# Substitutions in a minibinder against a DUF402 domain-containing protein

The target is a DUF402 domain-containing protein from Actinomycetes.

Target sequence: MTFWIPGTEILWCYGDPGSDWVTPMRVVRDDPEALVAWLPMGTPVRKLVRGDGQELRAVMAERFTAPRRQVLGTWTGSSVLRIYRPGEGWSSWAFFDGVSGQFEGWYLNVEEPHRRGPRETRSRDQVVDLWVEPTGEIVRKDVDELELAVAQGRYTQQQADELMITLAAAERAVLAGGSPFDQGWEAFAPDPSWPTPTLP

Starting binder sequence: MRKLSIEELFRVFREKLSEARRSGIDDLEEVFEEFRKFMPELDYERQYRKFKVFLSIYNFFEDLR

Co-folded model of the target and the binder:
Amino acid sequence: MTFWIPGTEILWCYGDPGSDWVTPMRVVRDDPEALVAWLPMGTPVRKLVRGDGQELRAVMAERFTAPRRQVLGTWTGSSVLRIYRPGEGWSSWAFFDGVSGQFEGWYLNVEEPHRRGPRETRSRDQVVDLWVEPTGEIVRKDVDELELAVAQGRYTQQQADELMITLAAAERAVLAGGSPFDQGWEAFAPDPSWPTPTLP
Amino acid sequence: MRKLSIEELFRVFREKLSEARRSGIDDLEEVFEEFRKFMPELDYERQYRKFKVFLSIYNFFEDLR
């Protein structure tokens, strides 16, 4: 496998081409253990809205069934370091205040195994996730939306049960305190010469 | 009011932001002022940082779901 060198600009994509959520990111590290990439505040992104232009949660009865379309947006509020370790069912995202750079916590996003192209990594979001406070408190998020996803036909119950097993594995990884949580990423600062990533 | 758990804070944040959007309010400072009342134990700066992180999670990440 060929790895990207630090400073390479890639696309980190969720979903299928043409209907995906796309963030351009700056590679920080890429090796057999992990892909680490940086998404600074101010980065232009492609995001998803309902076909009528409303946010996806505007009509919960159609949350997982409504047609979606891409729109141009800007990543605001925070800067994020995203870390994907091959073989895990999630990626780990370190959140930093976009102005001060203060570390604010970890987000573990349950997602499909990544597939790579020449300048992209691609996955699919799987609804449930964890938030981890800097103090270590762990919160499971969106379990109620997973139940809704089953009701709306996004998943079978068996698929949802498997996602909950993955979520529990992510929680155990946090509690164990190994990679990437013990590698000092909370102190990360980007190379000041790196320009803001751009959409092609 | 008792200190809310982080899960409760996420839920309140979603409710307040959703209410504001339905009411046509697009001034995020107004949303923040309502939200910060639920974190009386934090100073203003920490309340604002929490709000910005939650906003990032809500507006971009949760729209992947």
């Amino acid at each position: 496998m060929t790895f990207w060198i630090p400073g390479t600009e890639i696309l980190w994509c969720y979903g299928d081409p043409g209907s995906d959520w796309v963030t351009p990111m700056r590679v920080v590290r890429d090796d057999p253990e992990a892909l680490v990439a940086w998404l600074p505040m101010g980065t232009p992104v492609r995001k998803l809205v309902r076909g009528d232009g409303q946010e996806l949660r505007a009509v919960m009865a159609e949350r997982f069934t409504a047609p979606r379309r891409q729109v141009l947006g800007t990543w605001t509020g925070s800067s994020v370091l995203r870390i994907y370790r091959p073989g895990e069912g999630w990626s780990s995202w370190a959140f930093f205040d976009g102005v001060s750079g203060q570390f604010e916590g970890w987000y573990l996003n349950v997602e499909e195994p990544h597939r790579r192209g020449p300048r992209e990594t691609r996955s699919r979001d799987q609804v449930v996730d964890l938030w981890v406070e800097p103090t270590g408190e762990i919160v499971r998020k969106d379990v109620d939306e997973l139940e809704l996803a089953v009701a709306q036909g996004r998943y079978t119950q068996q698929q949802a049960d498997e996602l909950m097993i993955t979520l529990a594995a992510a929680e155990r990884a946090v509690l164990a305190g190994g990679s990437p949580f013990d590698q000092g990423w909370e102190a990360f600062a980007p190379d000041p010469s790196w320009p803001t990533p751009t959409l092609p | 009011m008792r200190k809310l758990s982080i899960e409760e804070l996420f839920r309140v944040f979603r409710e307040k932001l959703s209410e504001a959007r339905r009411s046509g309010i697009d001034d995020l400072e107004e949303v923040f002022e309502e939200f910060r009342k639920f974190m009386p134990e934090l100073d203003y700066e920490r309340q604002y940082r929490k709000f910005k992180v939650f906003l990032s999670i809500y507006n971009f990440f949760e729209d992947l779901r």

All structures and effects here are computed rather than measured, each effect by comparing predicted interfaces.

1. The binder substitution Ser18Thr outperforms the starting design in silico. Ser18 has no stable partner, whereas threonine at this helix 1 position hydrogen-bonds to target Glu55, perhaps because its branched side chain steadies the hydroxyl. Binder Arg14 and Asn59 also gain contacts with target Arg57 and Thr76, respectively. This variant becomes the working design.

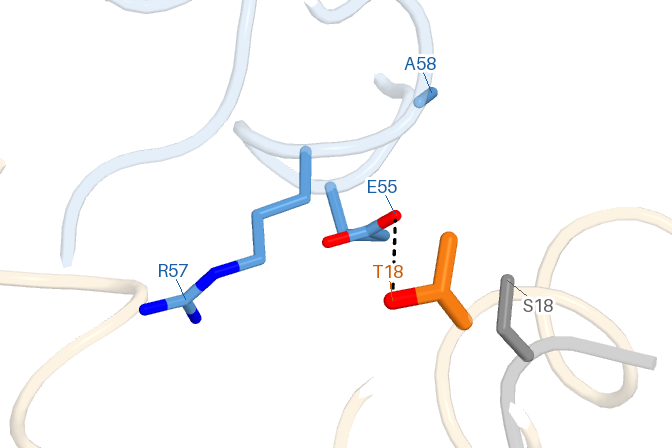
Ser18Thr beside target Glu55, Arg57 and Ala58, with the old side chain gray, the new one orange and target residues blue. Throughout, dashed lines are the polar contacts of just the one model drawn; the text goes by what most predictions agree on, which may be fewer bonds.

2. With Ser56Ile, predicted affinity is much lower. Ser56, in helix 3, hydrogen-bonds to the target's Thr76 backbone and to both the backbone and side chain of Ser78. Isoleucine rests against target Gly77, Ser78 and Phe95 but has no hydroxyl, probably leaving those polar groups unsatisfied. Ser56 stays.

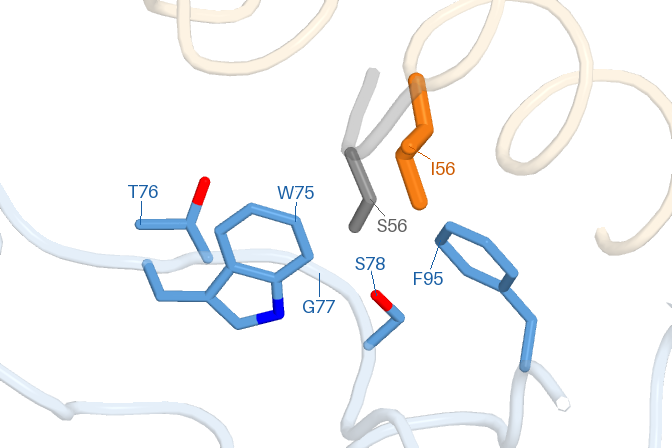
Ser56Ile with target Trp75, Thr76, Gly77, Ser78 and Phe95.

3. Arg49His and Asp63Val together have a strongly negative predicted effect. Both lie in helix 3. Arg49 forms a salt bridge with target Glu104, which the shorter histidine hardly reaches. Valine keeps Asp63's packing against target Trp21 and Lys47 but loses the hydrogen bond to Trp21. Either loss could matter, and neither substitution is kept.

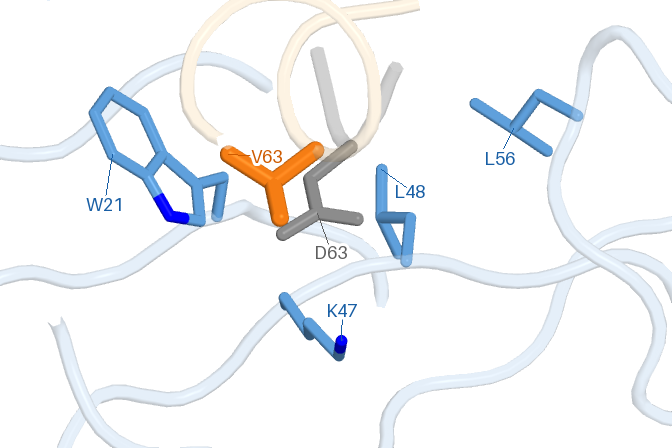
Asp63Val with target Trp21, Lys47, Leu48 and Leu56.

4. The variant carrying Lys52Leu and Tyr58Phe, both in helix 3, underperforms the working design in silico. Leucine still touches target Gly77 but cannot replace lysine's salt bridge to Asp97. Phenylalanine retains tyrosine's contact with target Lys141 and loses the one with Arg57. The two effects cannot be separated, and both substitutions are dropped.

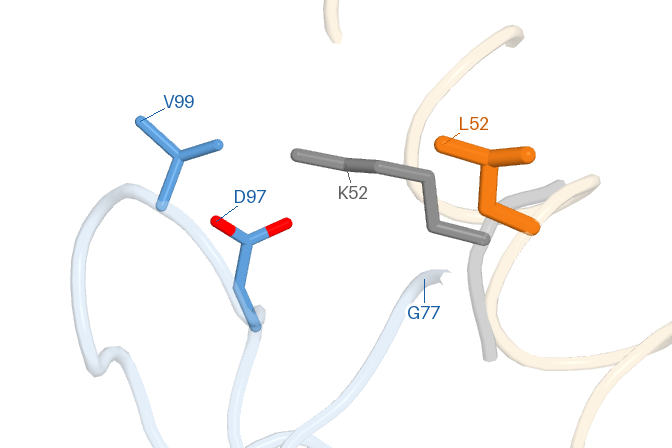
Lys52Leu with target Gly77, Asp97 and Val99.

5. Arg49Tyr makes the modelled interaction much weaker. The tyrosine cannot be placed reliably, so its contacts are unknown. Losing arginine's charge pairing with target Glu104 is a plausible cause, and would also fit the histidine variant. Arg49 is retained.

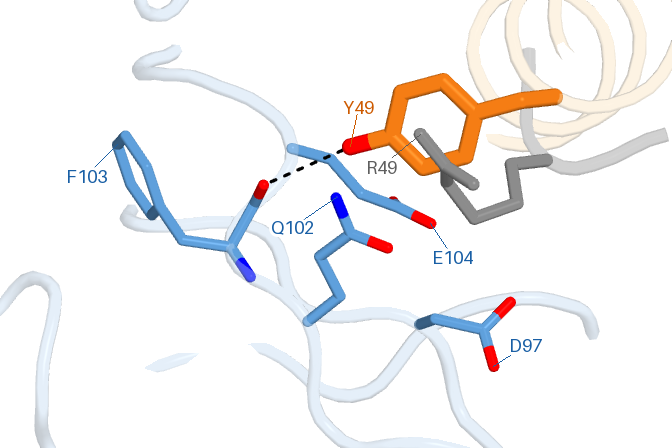
Arg49Tyr with target Asp97, Gln102, Phe103 and Glu104.

6. Combining Arg46Glu with Tyr58Phe lowers predicted affinity. Position 46, in helix 3, has no lasting target contact with either side chain, while position 58 again loses target Arg57. That loss may contribute, but so might the charge reversal, acting at a distance. The working design is unchanged.

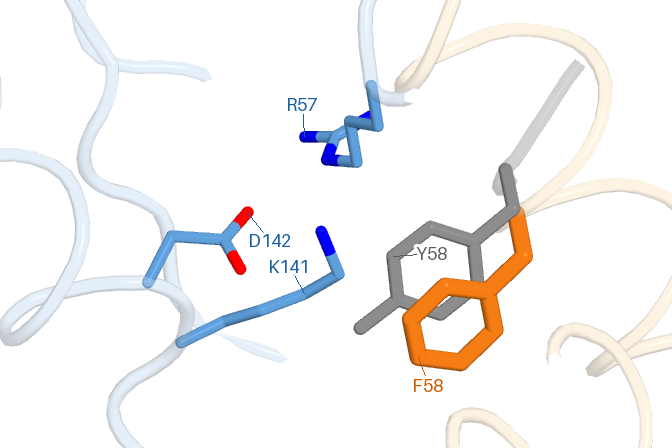
Tyr58Phe with target Arg57, Lys141 and Asp142.

7. For Phe54Met with Asp63Gly, the predicted effect is positive. Position 54, in helix 3, does not engage the target before or after. Glycine gives up aspartate's hydrogen bond to target Trp21 and only grazes the surface. Elsewhere, binder Arg65 gains a hydrogen bond to target Tyr107, and binder Ile6 meets target Glu137. Contacts at the substituted positions do not explain the gain. Both substitutions enter the working design.

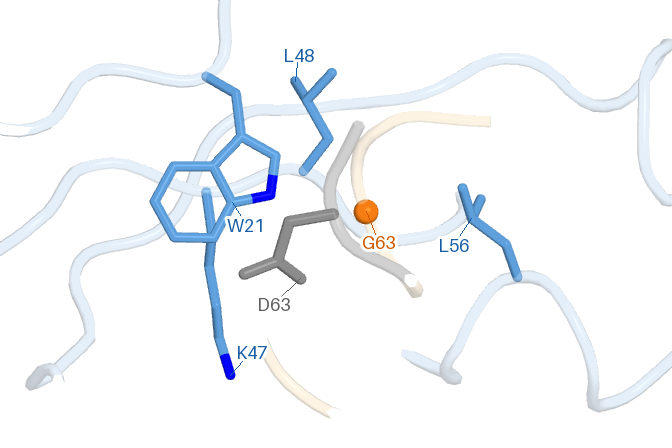
Asp63Gly with target Trp21, Lys47, Leu48 and Leu56.

8. Phe10Asn underperforms by a wide margin in silico. The phenyl ring, on helix 1, lies against target Trp131 and Lys141, whereas asparagine offers only a hydrogen bond to Lys141. That bond is probably poor compensation for lost nonpolar packing, and Phe10 stays.

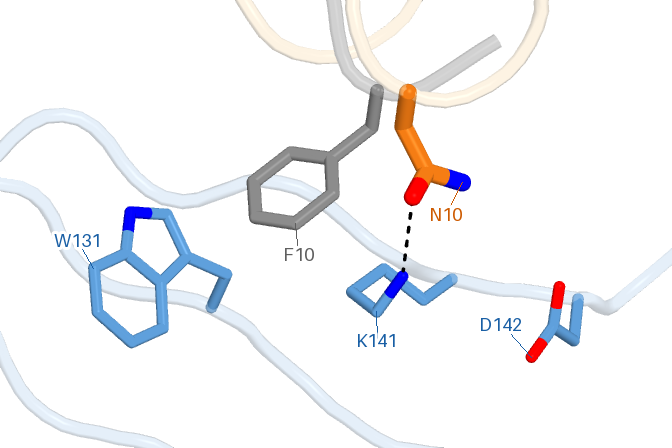
Phe10Asn with target Trp131, Lys141 and Asp142.

9. With Arg11Lys and Arg14Asp in helix 1, the modelled interaction gets stronger. Arg14 forms salt bridges with target Asp142, Asp144 and Glu145, but sits against the target's positive Arg57. Aspartate trades those bridges for one with Arg57, although it now lies near the like charge of Asp142. Position 11 has no consistent partner either way, so turning repulsion from Arg57 into attraction is the likelier explanation, though it is not tested alone. Both are carried forward.

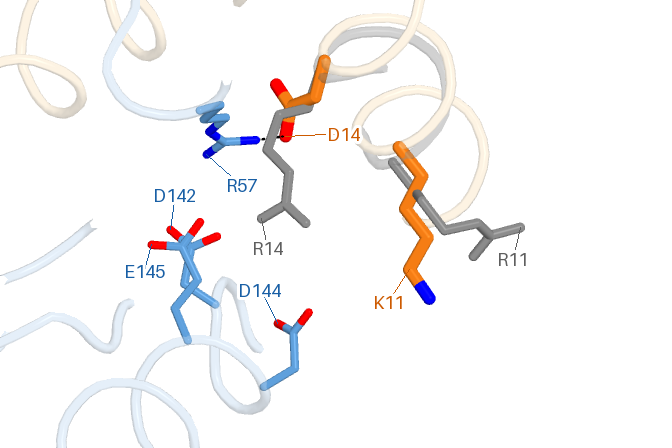
Arg14Asp and Arg11Lys with target Arg57, Asp142, Asp144 and Glu145.

10. Phe13His plus Asp26Thr leaves predicted affinity essentially unchanged. Position 13 is in helix 1 and position 26 in a loop. Neither holds a target contact before or after, which fits the neutral result. The pair is not adopted.

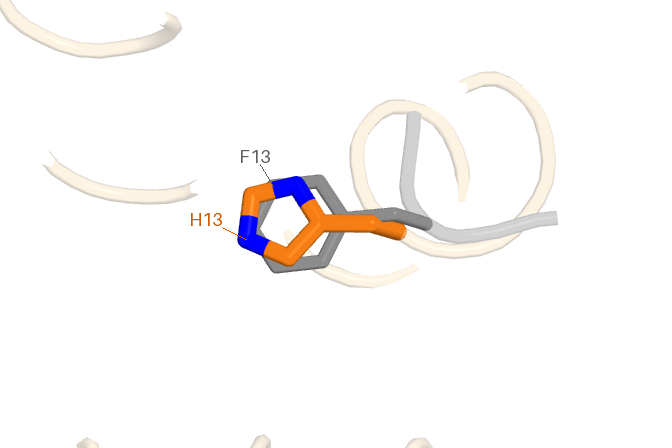
Phe13His, with no target residue near enough to draw.

11. Predicted affinity falls sharply with Ile6Asp and Gly63Asp. Ile6, in helix 1, lies against target Glu133, Glu137 and Val139. Aspartate keeps only the Val139 packing and brings a negative charge close to Glu133, suggesting repulsion. The restored binder Asp63 finds no stable partner and may share in the loss. Both are discarded.

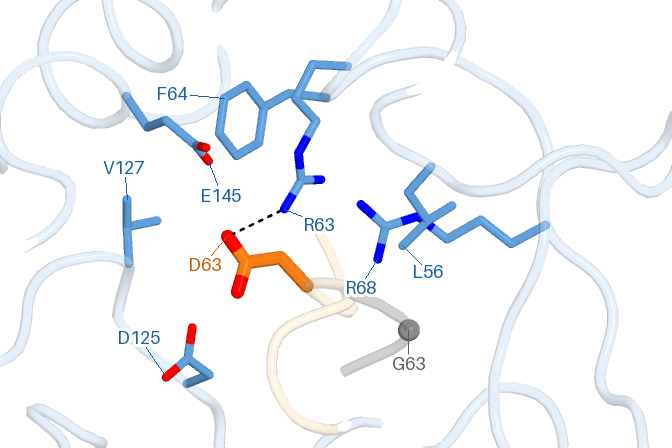
Gly63Asp, with the old binder overlaid on the new pose, near target Leu56, Arg63, Phe64, Arg68 and Asp125.

12. Lys52Met with Ile57Trp greatly weakens the modelled interaction. Methionine, like leucine, loses the salt bridge to target Asp97. In helix 3, Ile57 fits among target Phe95, Tyr107 and Trp131, while tryptophan exchanges the Tyr107 contact for Lys141. Binder Phe61 also loses target Trp93, so the larger ring may disturb neighbouring packing. Neither substitution is isolated or kept.

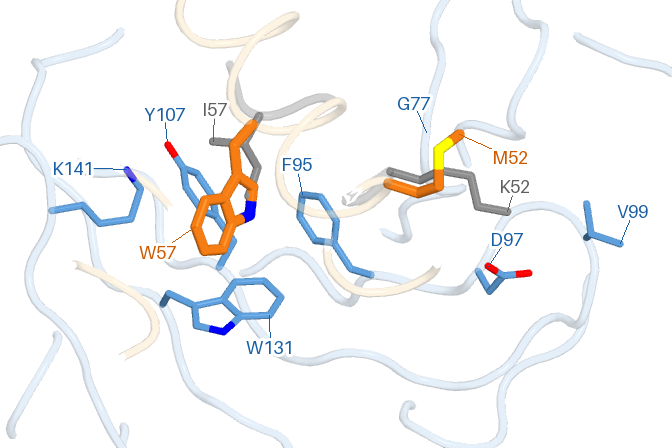
Ile57Trp and Lys52Met with target Gly77, Phe95, Asp97, Tyr107, Trp131 and Lys141.

13. Ile6Thr with Tyr58Phe roughly matches the working design in silico. Threonine preserves packing against target Glu133 and Val139 and hydrogen-bonds to Glu137, suggesting that an uncharged, branched side chain suffices. This time position 58 keeps its contact with target Arg57. The working design stands.

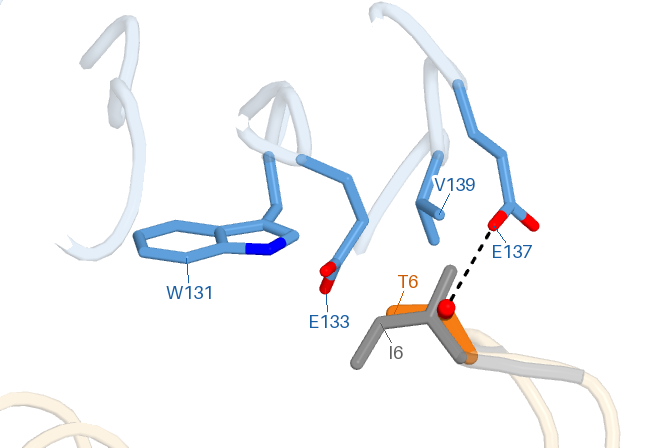
Ile6Thr with target Trp131, Glu133, Glu137 and Val139.

14. When Ile6Thr is paired with Glu41Asp, the predicted effect is about neutral. Threonine makes the same contacts as in the previous variant, and binder loop position 41 has no regular target partner with either acid. Threonine again appears tolerated, but neither substitution is adopted.

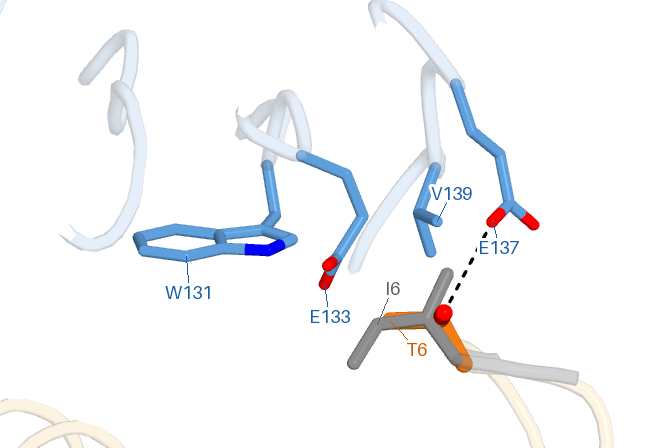
Ile6Thr in this variant, beside target Trp131, Glu133, Glu137 and Val139.

15. Lys52Leu and Tyr58Phe, applied to the current working design, give much lower predicted affinity. The salt bridge from position 52 to target Asp97 disappears, and the new side chains only brush target Gly77 and Arg57, respectively. Binder Arg49 shifts to target Asp97, abandoning Gln102 and Glu104. This suggests that the acidic patch needs both of the binder's positive side chains. The pair is dropped.

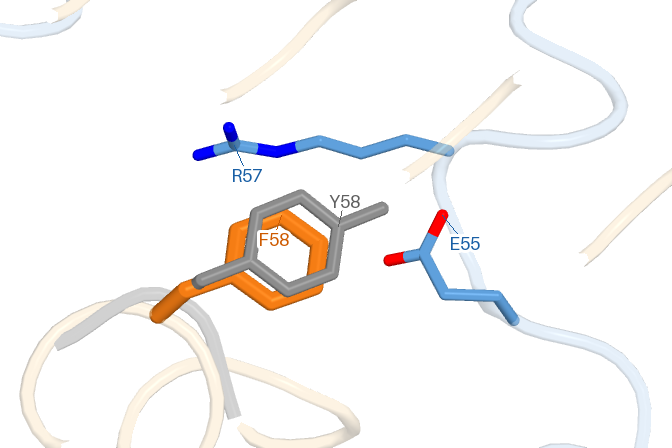
Tyr58Phe with target Glu55 and Arg57.

The best design is variant 9, which carries Arg11Lys, Arg14Asp, Ser18Thr, Phe54Met and Asp63Gly. It far outperforms the start in silico, and its interface is predicted with confidence.

Final binder sequence: MRKLSIEELFKVFDEKLTEARRSGIDDLEEVFEEFRKFMPELDYERQYRKFKVMLSIYNFFEGLR

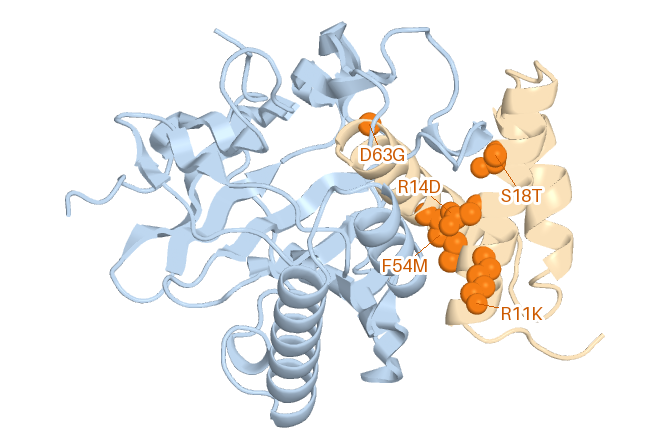
The final complex, with the target pale blue, the binder pale orange and side chains that differ from the start as orange spheres.

The predictions favor a binder whose helix 3 lays nonpolar side chains across the target's aromatic strands. Binder Val53 and Ile57 cover target Phe95 and Trp131, while binder Phe60, Phe61 and Leu64 between them meet target Tyr14, Trp21, Trp93 and Tyr107. From helix 1, they favor an aromatic ring at position 10 and isoleucine or threonine at position 6.

Around this core, they favor matched polar groups: binder Arg49 and Lys52 for target Glu104 and Asp97, and a small hydroxyl side chain at binder position 56 for target Thr76 and Ser78. In the best design, binder Asp14 and Glu62 pair with target Arg57, which binder Thr18 also touches, and binder Arg65 pairs with target aspartates.

The predictions disfavor replacing binder Phe10 with a small polar residue, Ser56 with a bulky nonpolar one, or Arg49 with an uncharged one. On evidence from paired substitutions only, they also argue against removing the charge at binder position 52, placing an acid at 6 or enlarging 57 to tryptophan.